# Reading side-chain swaps in a minibinder for a Streptomyces DUF1877 protein

The target is a DUF1877 family protein from Streptomyces: MSFYMHLRAVPESEAGDDHSSLTTFMRAAWEIHAEEYEAGLAESVDKDFAMVHEFYETAAGRPQGADGAWELPVFGGRVVRHPSEEQPPFALLCPTGVARAAAFLDGLRFDAFWDRAGTAFRAPFSAWDEADVKNVFFEHHSGLLAFYLRAAARGDAVIKAFWY

The starting design is a 63-residue minibinder: MISEFVEFAEALVKFLAKKLEKEIKEFADDDDDDDDDDAREFIIELREILDKVQPALEAALNR

A model of the two together, with the target as the first chain:
């Protein structure tokens, strides 16, 4: 069993705004998630989602990160809490935020961005082959880029959930 | 929008802390260790995620 982030694009008017409504929607969408992945409606970031966010954080203080859009792909969005915090929170990223996330991701030149990520970000991975680590982050980035470009083209919002 | 990270990360941390406590308690209460590798791995994973998210939240709160 693994804890991971699941993303689902949805027209903003169809997204519920409380935890029970989002739970119902996301569970129903999960029942056909293979079809949704093929259609570009869903994406998952495995247990590495916090490290992927940290990778994009290296854009902070650089031109491509100046407007704060680097925060959006993983952790951006309005939080929707479970009333007693006994279930994971959701986040709902509005269509404008989705478009900003897509533009940020699309504007990255991955190889150059990886090279500039900095020693502090890479230190936890120093025992691993750098090419292997780079490929892991390239795959996460590529998946998120494709997902966000399609969501932005549809004018969708994005629901972010955690599964396990 | 900028404060959204703080609110989302805080909600996640609160959930993870509660979930981790429950998983550890359930693991400790189960005396049958021969099928517990998945439970042990899940506890380790939850702790690793919490260890990544908590410092990021603290850094954001200190900005």
């Amino acid at each position: 069993m693994s804890f991971y982030m699941h993303l689902r694009a949805v027209p903003e008017s169809e997204a519920g705004d409380d935890h029970s409504s989002l739970t119902t929607f996301m569970r129903a969408a999960w029942e056909i998630h293979a079809e949704e992945y093929e259609a570009g409606l869903a994406e998952s970031v495995d247990k590495d989602f916090a490290m992927v966010h940290e990778f994009y954080e290296t854009a902070a203080g650089r031109p491509q990160g100046a407007d704060g859009a680097w925060e959006l792909p993983v952790f951006g969005g309005r939080v929707v809490r479970h009333p007693s915090e006994e279930q994971p929170p959701f986040a709902l990223l509005c269509p404008t935020g989705v478009a900003r996330a897509a533009a940020f991701l699309d504007g990255l030149r991955f190889d150059a961005f990886w090279d500039r990520a900095g020693t502090a970000f890479r230190a936890p991975f120093s025992a691993w082959d750098e090419a292997d680590v780079k490929n892991v982050f390239f795959e996460h980035h590529s998946g998120l880029l494709a997902f966000y470009l399609r969501a932005a083209a549809r004018g969708d919002a994005v629901i972010k959930a955690f599964w396990y | 929008m900028i404060s959204e990270f703080v609110e989302f990360a805080e909600a996640l941390v609160k959930f993870l802390a509660k979930k981790l406590e429950k998983e550890i308690k359930e693991f400790a209460d189960d005396d049958d260790d021969d099928d517990d590798d998945d439970a042990r791995e899940f506890i380790i994973e939850l702790r690793e995620i919490l260890d990544k998210v908590q410092p990021a939240l603290e850094a954001a709160l200190n900005r």

The site on the target has a nonpolar center made of Phe3, Phe49, Phe75, Val79, Pro89 and Phe162, bordered by charged residues such as Lys47, Arg81 and Glu85. The binder lays two helices across it. All structures and changes in binding here are computed predictions, not measurements.

Each candidate is made from and compared with the baseline, the best design so far. Its swaps carry forward only if it does better.

## Glu4Tyr + Phe15Leu

In the binder's first helix, Glu4 hydrogen-bonds to the backbone of target Gly77, and Phe15 lies against target Phe3, Glu86, Gln87, Pro88 and Tyr164. What is the expected effect of Glu4Tyr + Phe15Leu?

The pair is expected to diminish binding. Tyr4 finds a backbone hydrogen bond with target Glu71, but Leu15 retains only target Gln87 and Pro88. Losing the aromatic neighbors may outweigh the gain.

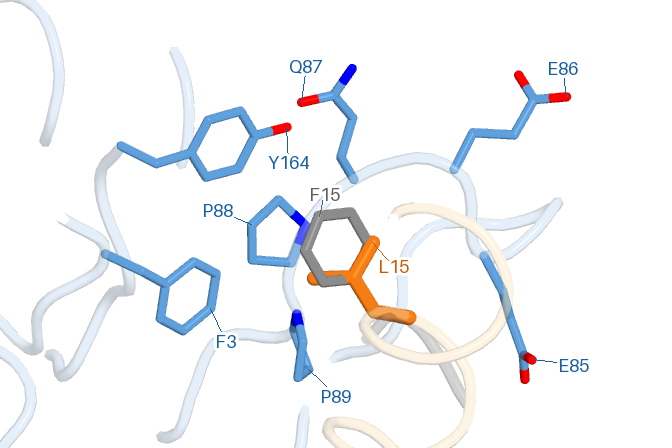
Phe15Leu, with the old side chain gray, the new one orange, and target residues including Phe3, Pro88 and Tyr164 blue. Throughout, dashed lines are the polar contacts of just the one model drawn; the text follows the consensus of the predictions, so the two can differ.

## Glu10Ile + Leu16Val

Binder Glu10 forms a salt bridge with target Arg81, while Leu16 touches target Phe3. What is the binding outcome of Glu10Ile + Leu16Val?

A predicted reduction. Ile10 has no lasting partner, and the shorter Val16 touches target Phe162 instead. The lost salt bridge could be responsible, as could placing two beta-branched residues in a helix, which they tend to destabilize.

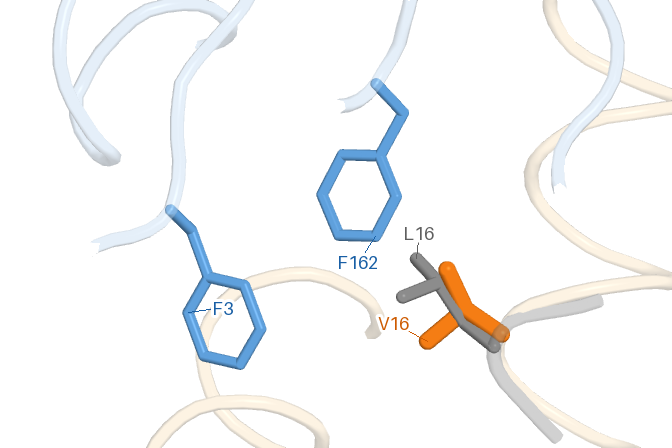
Leu16Val beside target Phe3 and Phe162.

## Lys19Ala + Ile49Phe

Binder Lys19 rests on target Tyr164, and Ile49, in the second helix, meets target Phe3 and Phe49. Is binding diminished with Lys19Ala + Ile49Phe?

Yes, the predicted loss is large. Ala19 loses its contact. The new ring reaches target Phe162, but binder Phe8 loses that same residue, suggesting that extra bulk disturbs the neighboring packing.

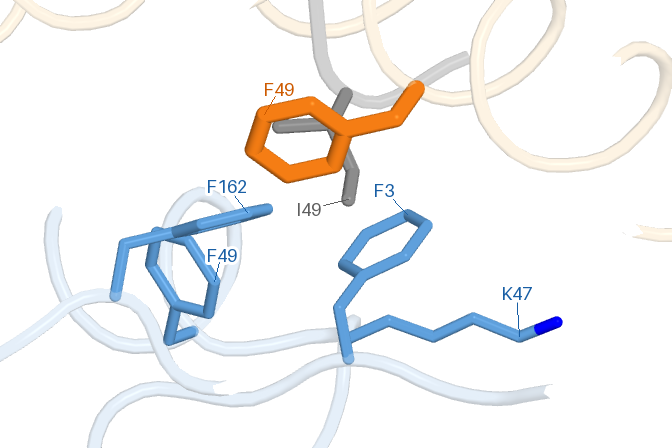
Binder Ile49Phe among target Phe3, Lys47, Phe49 and Phe162.

## Ile2Phe + Phe8Leu

Binder Ile2, in the opening loop, has no regular partner. Phe8, in the first helix, nestles among target Met5, Phe75, Val79, Pro89, Phe90, Ala91, Lys160 and Phe162. What should we expect from Ile2Phe + Phe8Leu?

Essentially no effect on predicted binding, so the baseline stays. Phe2 remains free, and Leu8 gives up target Met5, Phe90 and Lys160 but keeps the rest. A smaller nonpolar side chain seems adequate in this setting.

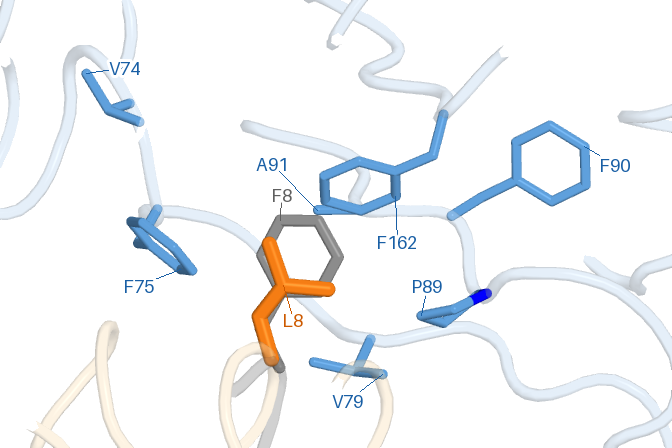
Phe8Leu with target Phe75, Val79, Pro89 and Phe162.

## Leu12Glu + Lys18Phe

Midway along the first helix, binder Leu12 touches target Phe3, Phe49, Phe75, Pro89 and Phe162. Lys18 hydrogen-bonds to the backbone of target Ser84 and leans on target Glu85. How does binding fare with Leu12Glu + Lys18Phe?

It drops sharply in the prediction. The binder cannot be placed reliably, so its new contacts are unknown. Burying a negative charge among aromatic rings is a likely cost.

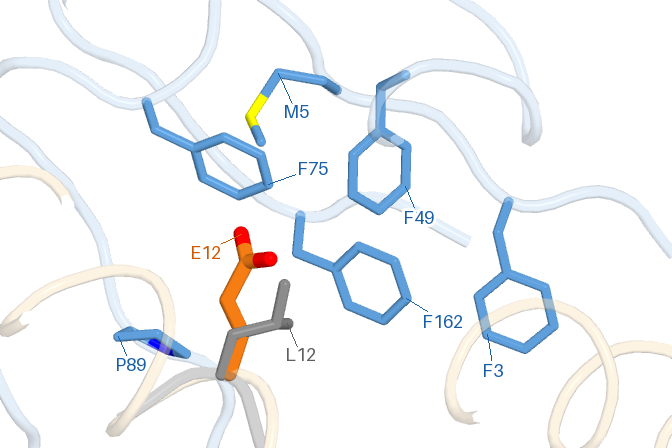
Leu12Glu with target Phe3, Phe49, Phe75 and Phe162.

## Ile2His + Phe5Met

Binder Ile2 makes no sustained contact, while Phe5, early in the first helix, lies on target His53 and Phe75. Does Ile2His + Phe5Met diminish binding?

No, predicted binding is enhanced, and this candidate becomes the baseline. His2 stays free, while Met5 keeps the old partners and adds target Glu71. Binder Arg63 also settles against target Trp70. Flexible methionine may fit better than a rigid ring, though neither swap is tested alone.

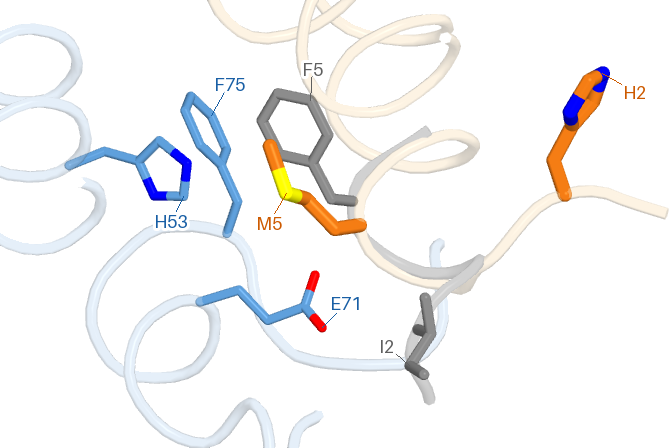
Phe5Met and Ile2His with target His53, Glu71 and Phe75.

## Phe8Val + Leu12Thr

Binder Phe8 and Leu12 share the nonpolar center, both touching target Phe75, Pro89 and Phe162. What effect is expected from Phe8Val + Leu12Thr?

Binding is expected to be about the same, and the swaps are not kept. Val8 retains target Phe75, Val79 and Ala91, and Thr12 only target Phe162. New hydrogen bonds from binder Ser3 and Glu4 to target Glu71 may offset the thinner packing.

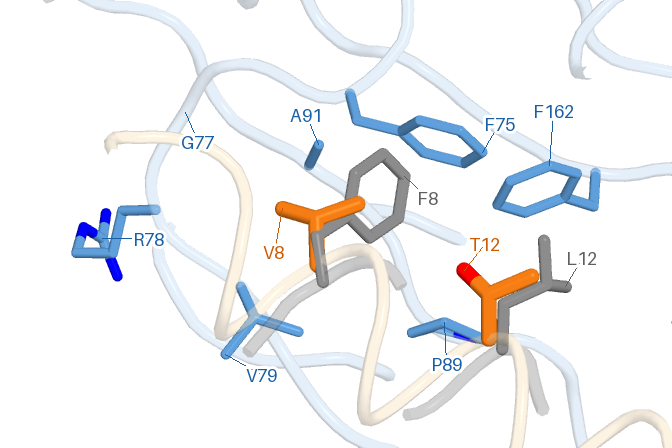
Phe8Val and Leu12Thr with target Phe75, Val79, Ala91 and Phe162.

## Ala11Asp + Glu45Asn

Binder Ala11 sits against target Arg81 and Pro89. On the second helix, Glu45 hydrogen-bonds to the target's Ser2 and Phe3 backbone and touches its Lys47. What is the outcome of Ala11Asp + Glu45Asn?

A large reduction in modelled binding. Asp11 forms a salt bridge with target Arg81 but approaches the like charge of target Glu85. Asn45 bonds only to the backbone of target Met1. Repulsion and lost hydrogen bonds may both contribute.

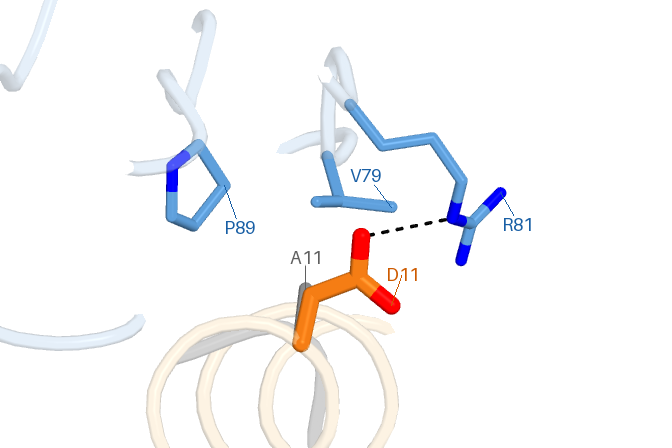
Ala11Asp near target Val79, Arg81 and Pro89.

## Met5Gln + Phe15Leu

Binder Met5 contacts target His53, Glu71 and Phe75, and Phe15 spans target Phe3, Pro88 and Tyr164. Is binding weaker with Met5Gln + Phe15Leu?

Yes, it is predicted to be much weaker. No dependable arrangement emerges, so contacts cannot explain the result. Both swaps reduce nonpolar surface, which might loosen the first helix at separate points.

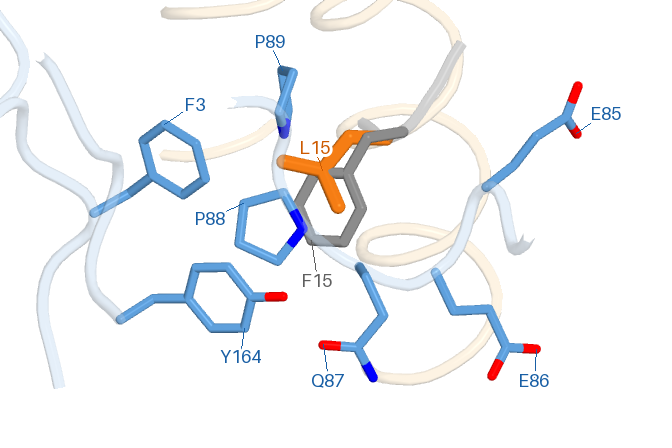
Phe15Leu with target Phe3, Gln87, Pro88 and Tyr164.

## Glu4Tyr + Lys18Arg

Binder Glu4 now lies along target Gly77 and Arg78, while Lys18 meets target Ser84 and Glu85. What is Glu4Tyr + Lys18Arg expected to do?

It is expected to weaken binding. Arg18 keeps the backbone hydrogen bond and gains a salt bridge with target Glu85, but Tyr4 touches only target Gly77. An acid may suit the neighborhood of target Arg78 better than a ring does.

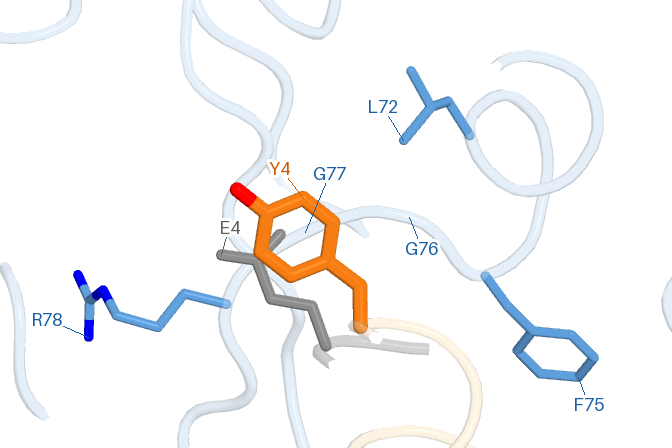
Glu4Tyr beside target Leu72, Gly77 and Arg78.

## Phe15Tyr + Phe42Asp

Binder Phe15 and Phe42 reach target Tyr164 from different helices, and Phe42 also touches target Met1. What happens to binding with Phe15Tyr + Phe42Asp?

The computed result is a reduction. Tyr15 keeps most of its packing and hydrogen-bonds to target Tyr164. Asp42 bonds to the backbone of target Met1 but leaves that tyrosine, and binder Leu46 loses target Phe3. The polar bonds apparently fail to repay the lost packing.

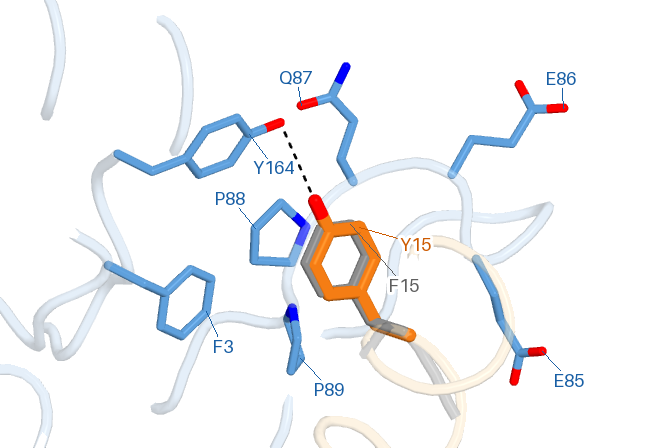
Phe15Tyr with target Phe3, Glu86, Pro88 and Tyr164.

## Leu12Phe + Lys14Glu

Binder Leu12 faces the target's cluster of phenylalanines, and Lys14 touches target Glu85 near the like charge of target Arg81. Is binding diminished by Leu12Phe + Lys14Glu?

Yes, and greatly, according to the prediction. Phe12 loses target Phe75, perhaps because the ring fits poorly. Glu14 pairs with target Arg81 but sits near target Glu85, exchanging one repulsion for another.

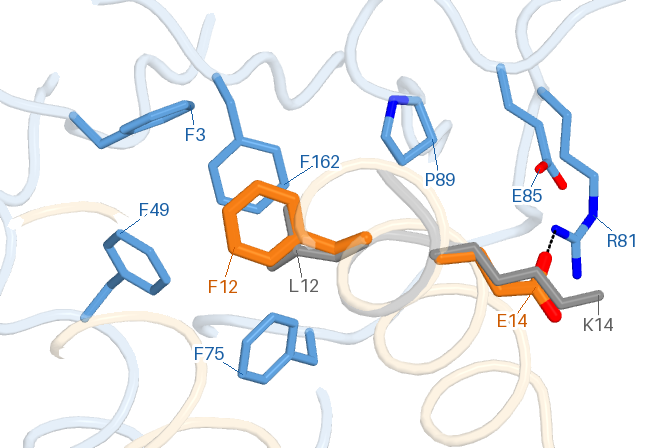
Leu12Phe and Lys14Glu with target Phe49, Phe75, Arg81 and Glu85.

## Met5Tyr + Glu45Leu

Binder Met5 touches target His53, Glu71 and Phe75, while Glu45 hydrogen-bonds to target Ser2 and Phe3. What is the expected effect of Met5Tyr + Glu45Leu?

Binding is expected to decline. Tyr5 loses target Glu71. Leu45 lies against the target's first residues and its Lys47, but its side chain cannot hydrogen-bond. That may matter more than a new salt bridge between binder Glu48 and target Lys47.

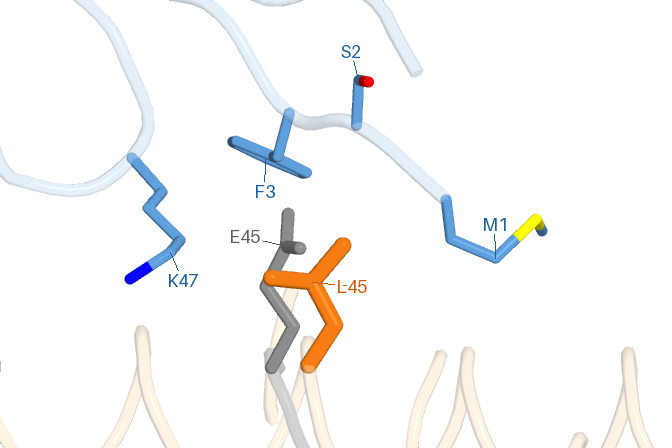
Glu45Leu beside target Met1, Ser2, Phe3 and Lys47.

## Ser3Gly + Phe8Leu

Binder Ser3, in the opening loop, has no persistent contact, whereas Phe8 fills the area around target Phe75, Val79 and Pro89. What is the binding outcome of Ser3Gly + Phe8Leu?

A large predicted reduction. Gly3 stays free, and Leu8 has the same partners as in the earlier, neutral candidate, so contacts do not explain the difference. Glycine may loosen the start of the helix, or leucine may suit this baseline less well.

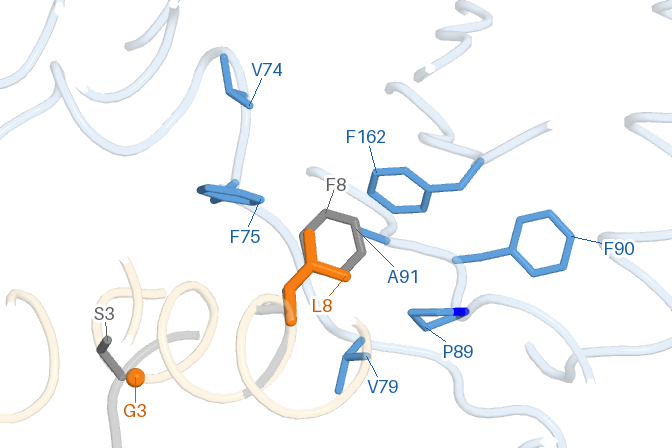
Phe8Leu and Ser3Gly with target Phe75, Val79 and Pro89.

## Leu12Asn + Val53Trp

Binder Leu12 occupies the nonpolar center, and Val53, on the second helix, joins it at target Phe75. Does Leu12Asn + Val53Trp lessen binding?

Yes, modelled binding falls steeply. Trp53 spreads over target Met5, Phe49, Phe75 and Phe162, while Asn12 keeps only target Pro89. Binder Phe15 and Leu16 both lose target Phe3. The large ring may crowd the first helix, and asparagine probably suits this oily surface poorly.

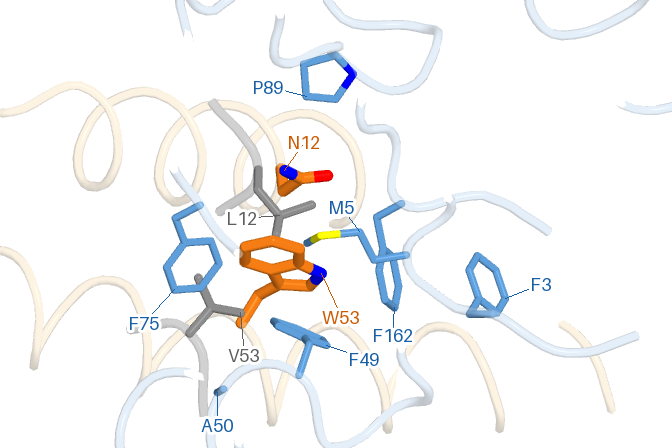
Leu12Asn and Val53Trp among target Phe49, Phe75, Pro89 and Phe162.

## Met5Trp + Phe15Arg

Binder Met5 lies by target His53 and Phe75, and Phe15 reaches target Phe3 and Tyr164. How is Met5Trp + Phe15Arg expected to affect binding?

It is expected to diminish it. Trp5 adds target Trp70, and Arg15 hydrogen-bonds to the backbone of target Glu85. However, Arg15 abandons the aromatic partners, as leucine does at this position, which may explain the loss.

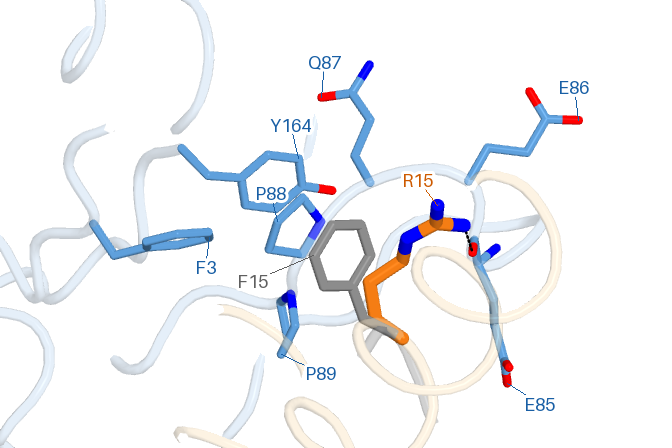
Phe15Arg with target Phe3, Glu85, Glu86 and Tyr164.

## Phe15Leu + Arg63Phe

Binder Phe15 touches target Phe3, Pro88 and Tyr164. At the chain's end, Arg63 forms a salt bridge with target Glu57 and rests on target Trp70. What comes of Phe15Leu + Arg63Phe?

A severe reduction in predicted binding. The binder's placement is too uncertain to read contacts from. Removing an aromatic anchor and a salt bridge together is a plausible cause.

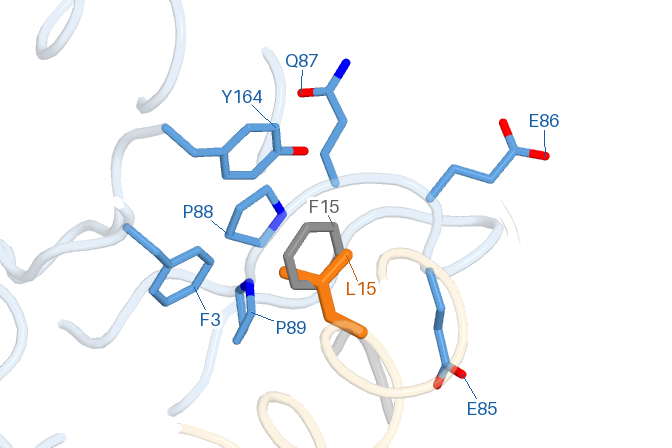
Phe15Leu near target Phe3, Pro88 and Tyr164.

## Glu45Asn + Val53Ala

Binder Glu45 hydrogen-bonds to target Ser2 and Phe3, and Val53 touches target Phe75. Is binding diminished with Glu45Asn + Val53Ala?

Yes, a large loss is predicted. Asn45 only grazes target Met1 and Lys47, and Ala53 scarcely reaches target Ala50. Shortening both side chains probably leaves the second helix poorly attached.

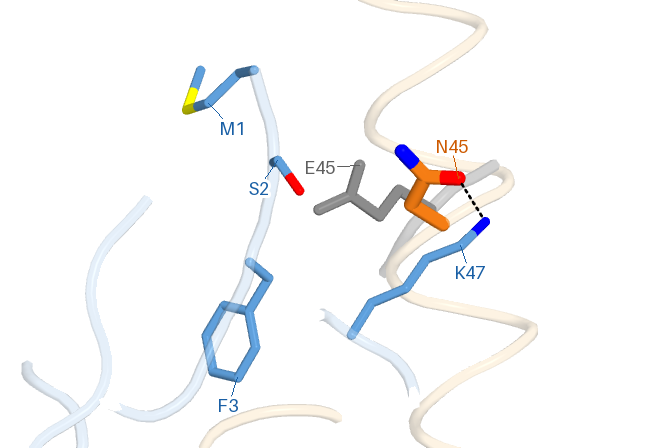
Glu45Asn with target Met1, Ser2, Phe3 and Lys47.

## Pro55Lys + Ala59Arg

Late in the second helix, binder Pro55 has no stable partner, and Ala59 just brushes target Glu57. What is the expected effect of Pro55Lys + Ala59Arg?

Binding is expected to be enhanced, and both swaps join the baseline. Arg59 lies against target Glu54 and Glu57, forming a salt bridge with the latter. Lys55 stays free, but removing proline may steady the helix. Either swap or both could account for the gain.

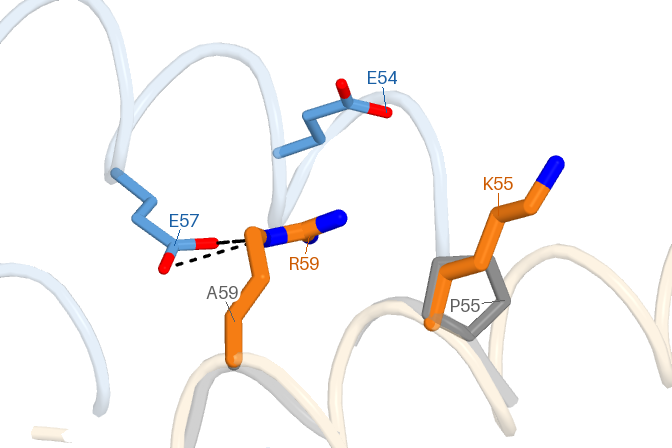
Ala59Arg and Pro55Lys with target Glu54 and Glu57.

## What this target wants from a binder

The best design carries Ile2His + Phe5Met + Pro55Lys + Ala59Arg. Its interface is confidently modelled, and it is predicted to bind far better than the start.

Its sequence is: MHSEMVEFAEALVKFLAKKLEKEIKEFADDDDDDDDDDAREFIIELREILDKVQKALERALNR

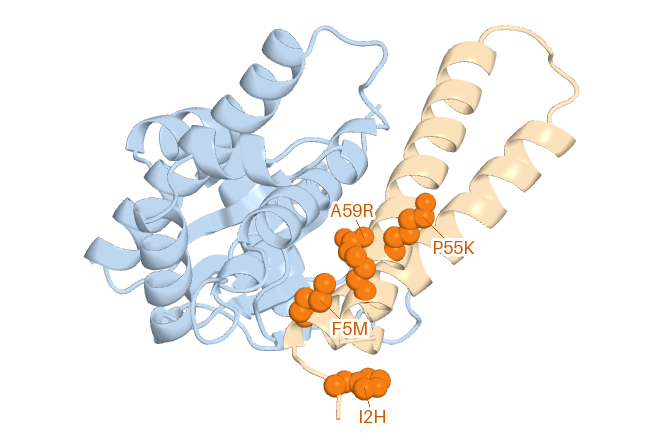
The final complex, with the target pale blue, the binder pale orange, and side chains that differ from the start as orange spheres.

Because every candidate pairs two swaps, preferences at single positions are inferences. The predictions favor a nonpolar face, formed by binder Phe8, Leu12, Phe15, Leu16, Phe42, Leu46, Ile49 and Val53, over the target's aromatic center. Every candidate replacing Phe15 fares worse. Positions 8 and 12 can accept smaller residues in some combinations, though without gain, and flexible methionine is favored at position 5.

Around that face, the predictions favor binder Glu45 for hydrogen bonds to target Ser2 and Phe3, arginines at 59 and 63 beside target Glu57, and a second helix without proline. They disfavor glutamate or asparagine at binder position 12, bulky rings at 12, 49 or 53, and acids at 11 or 14, where a salt bridge to target Arg81 comes with likely repulsion from target Glu85.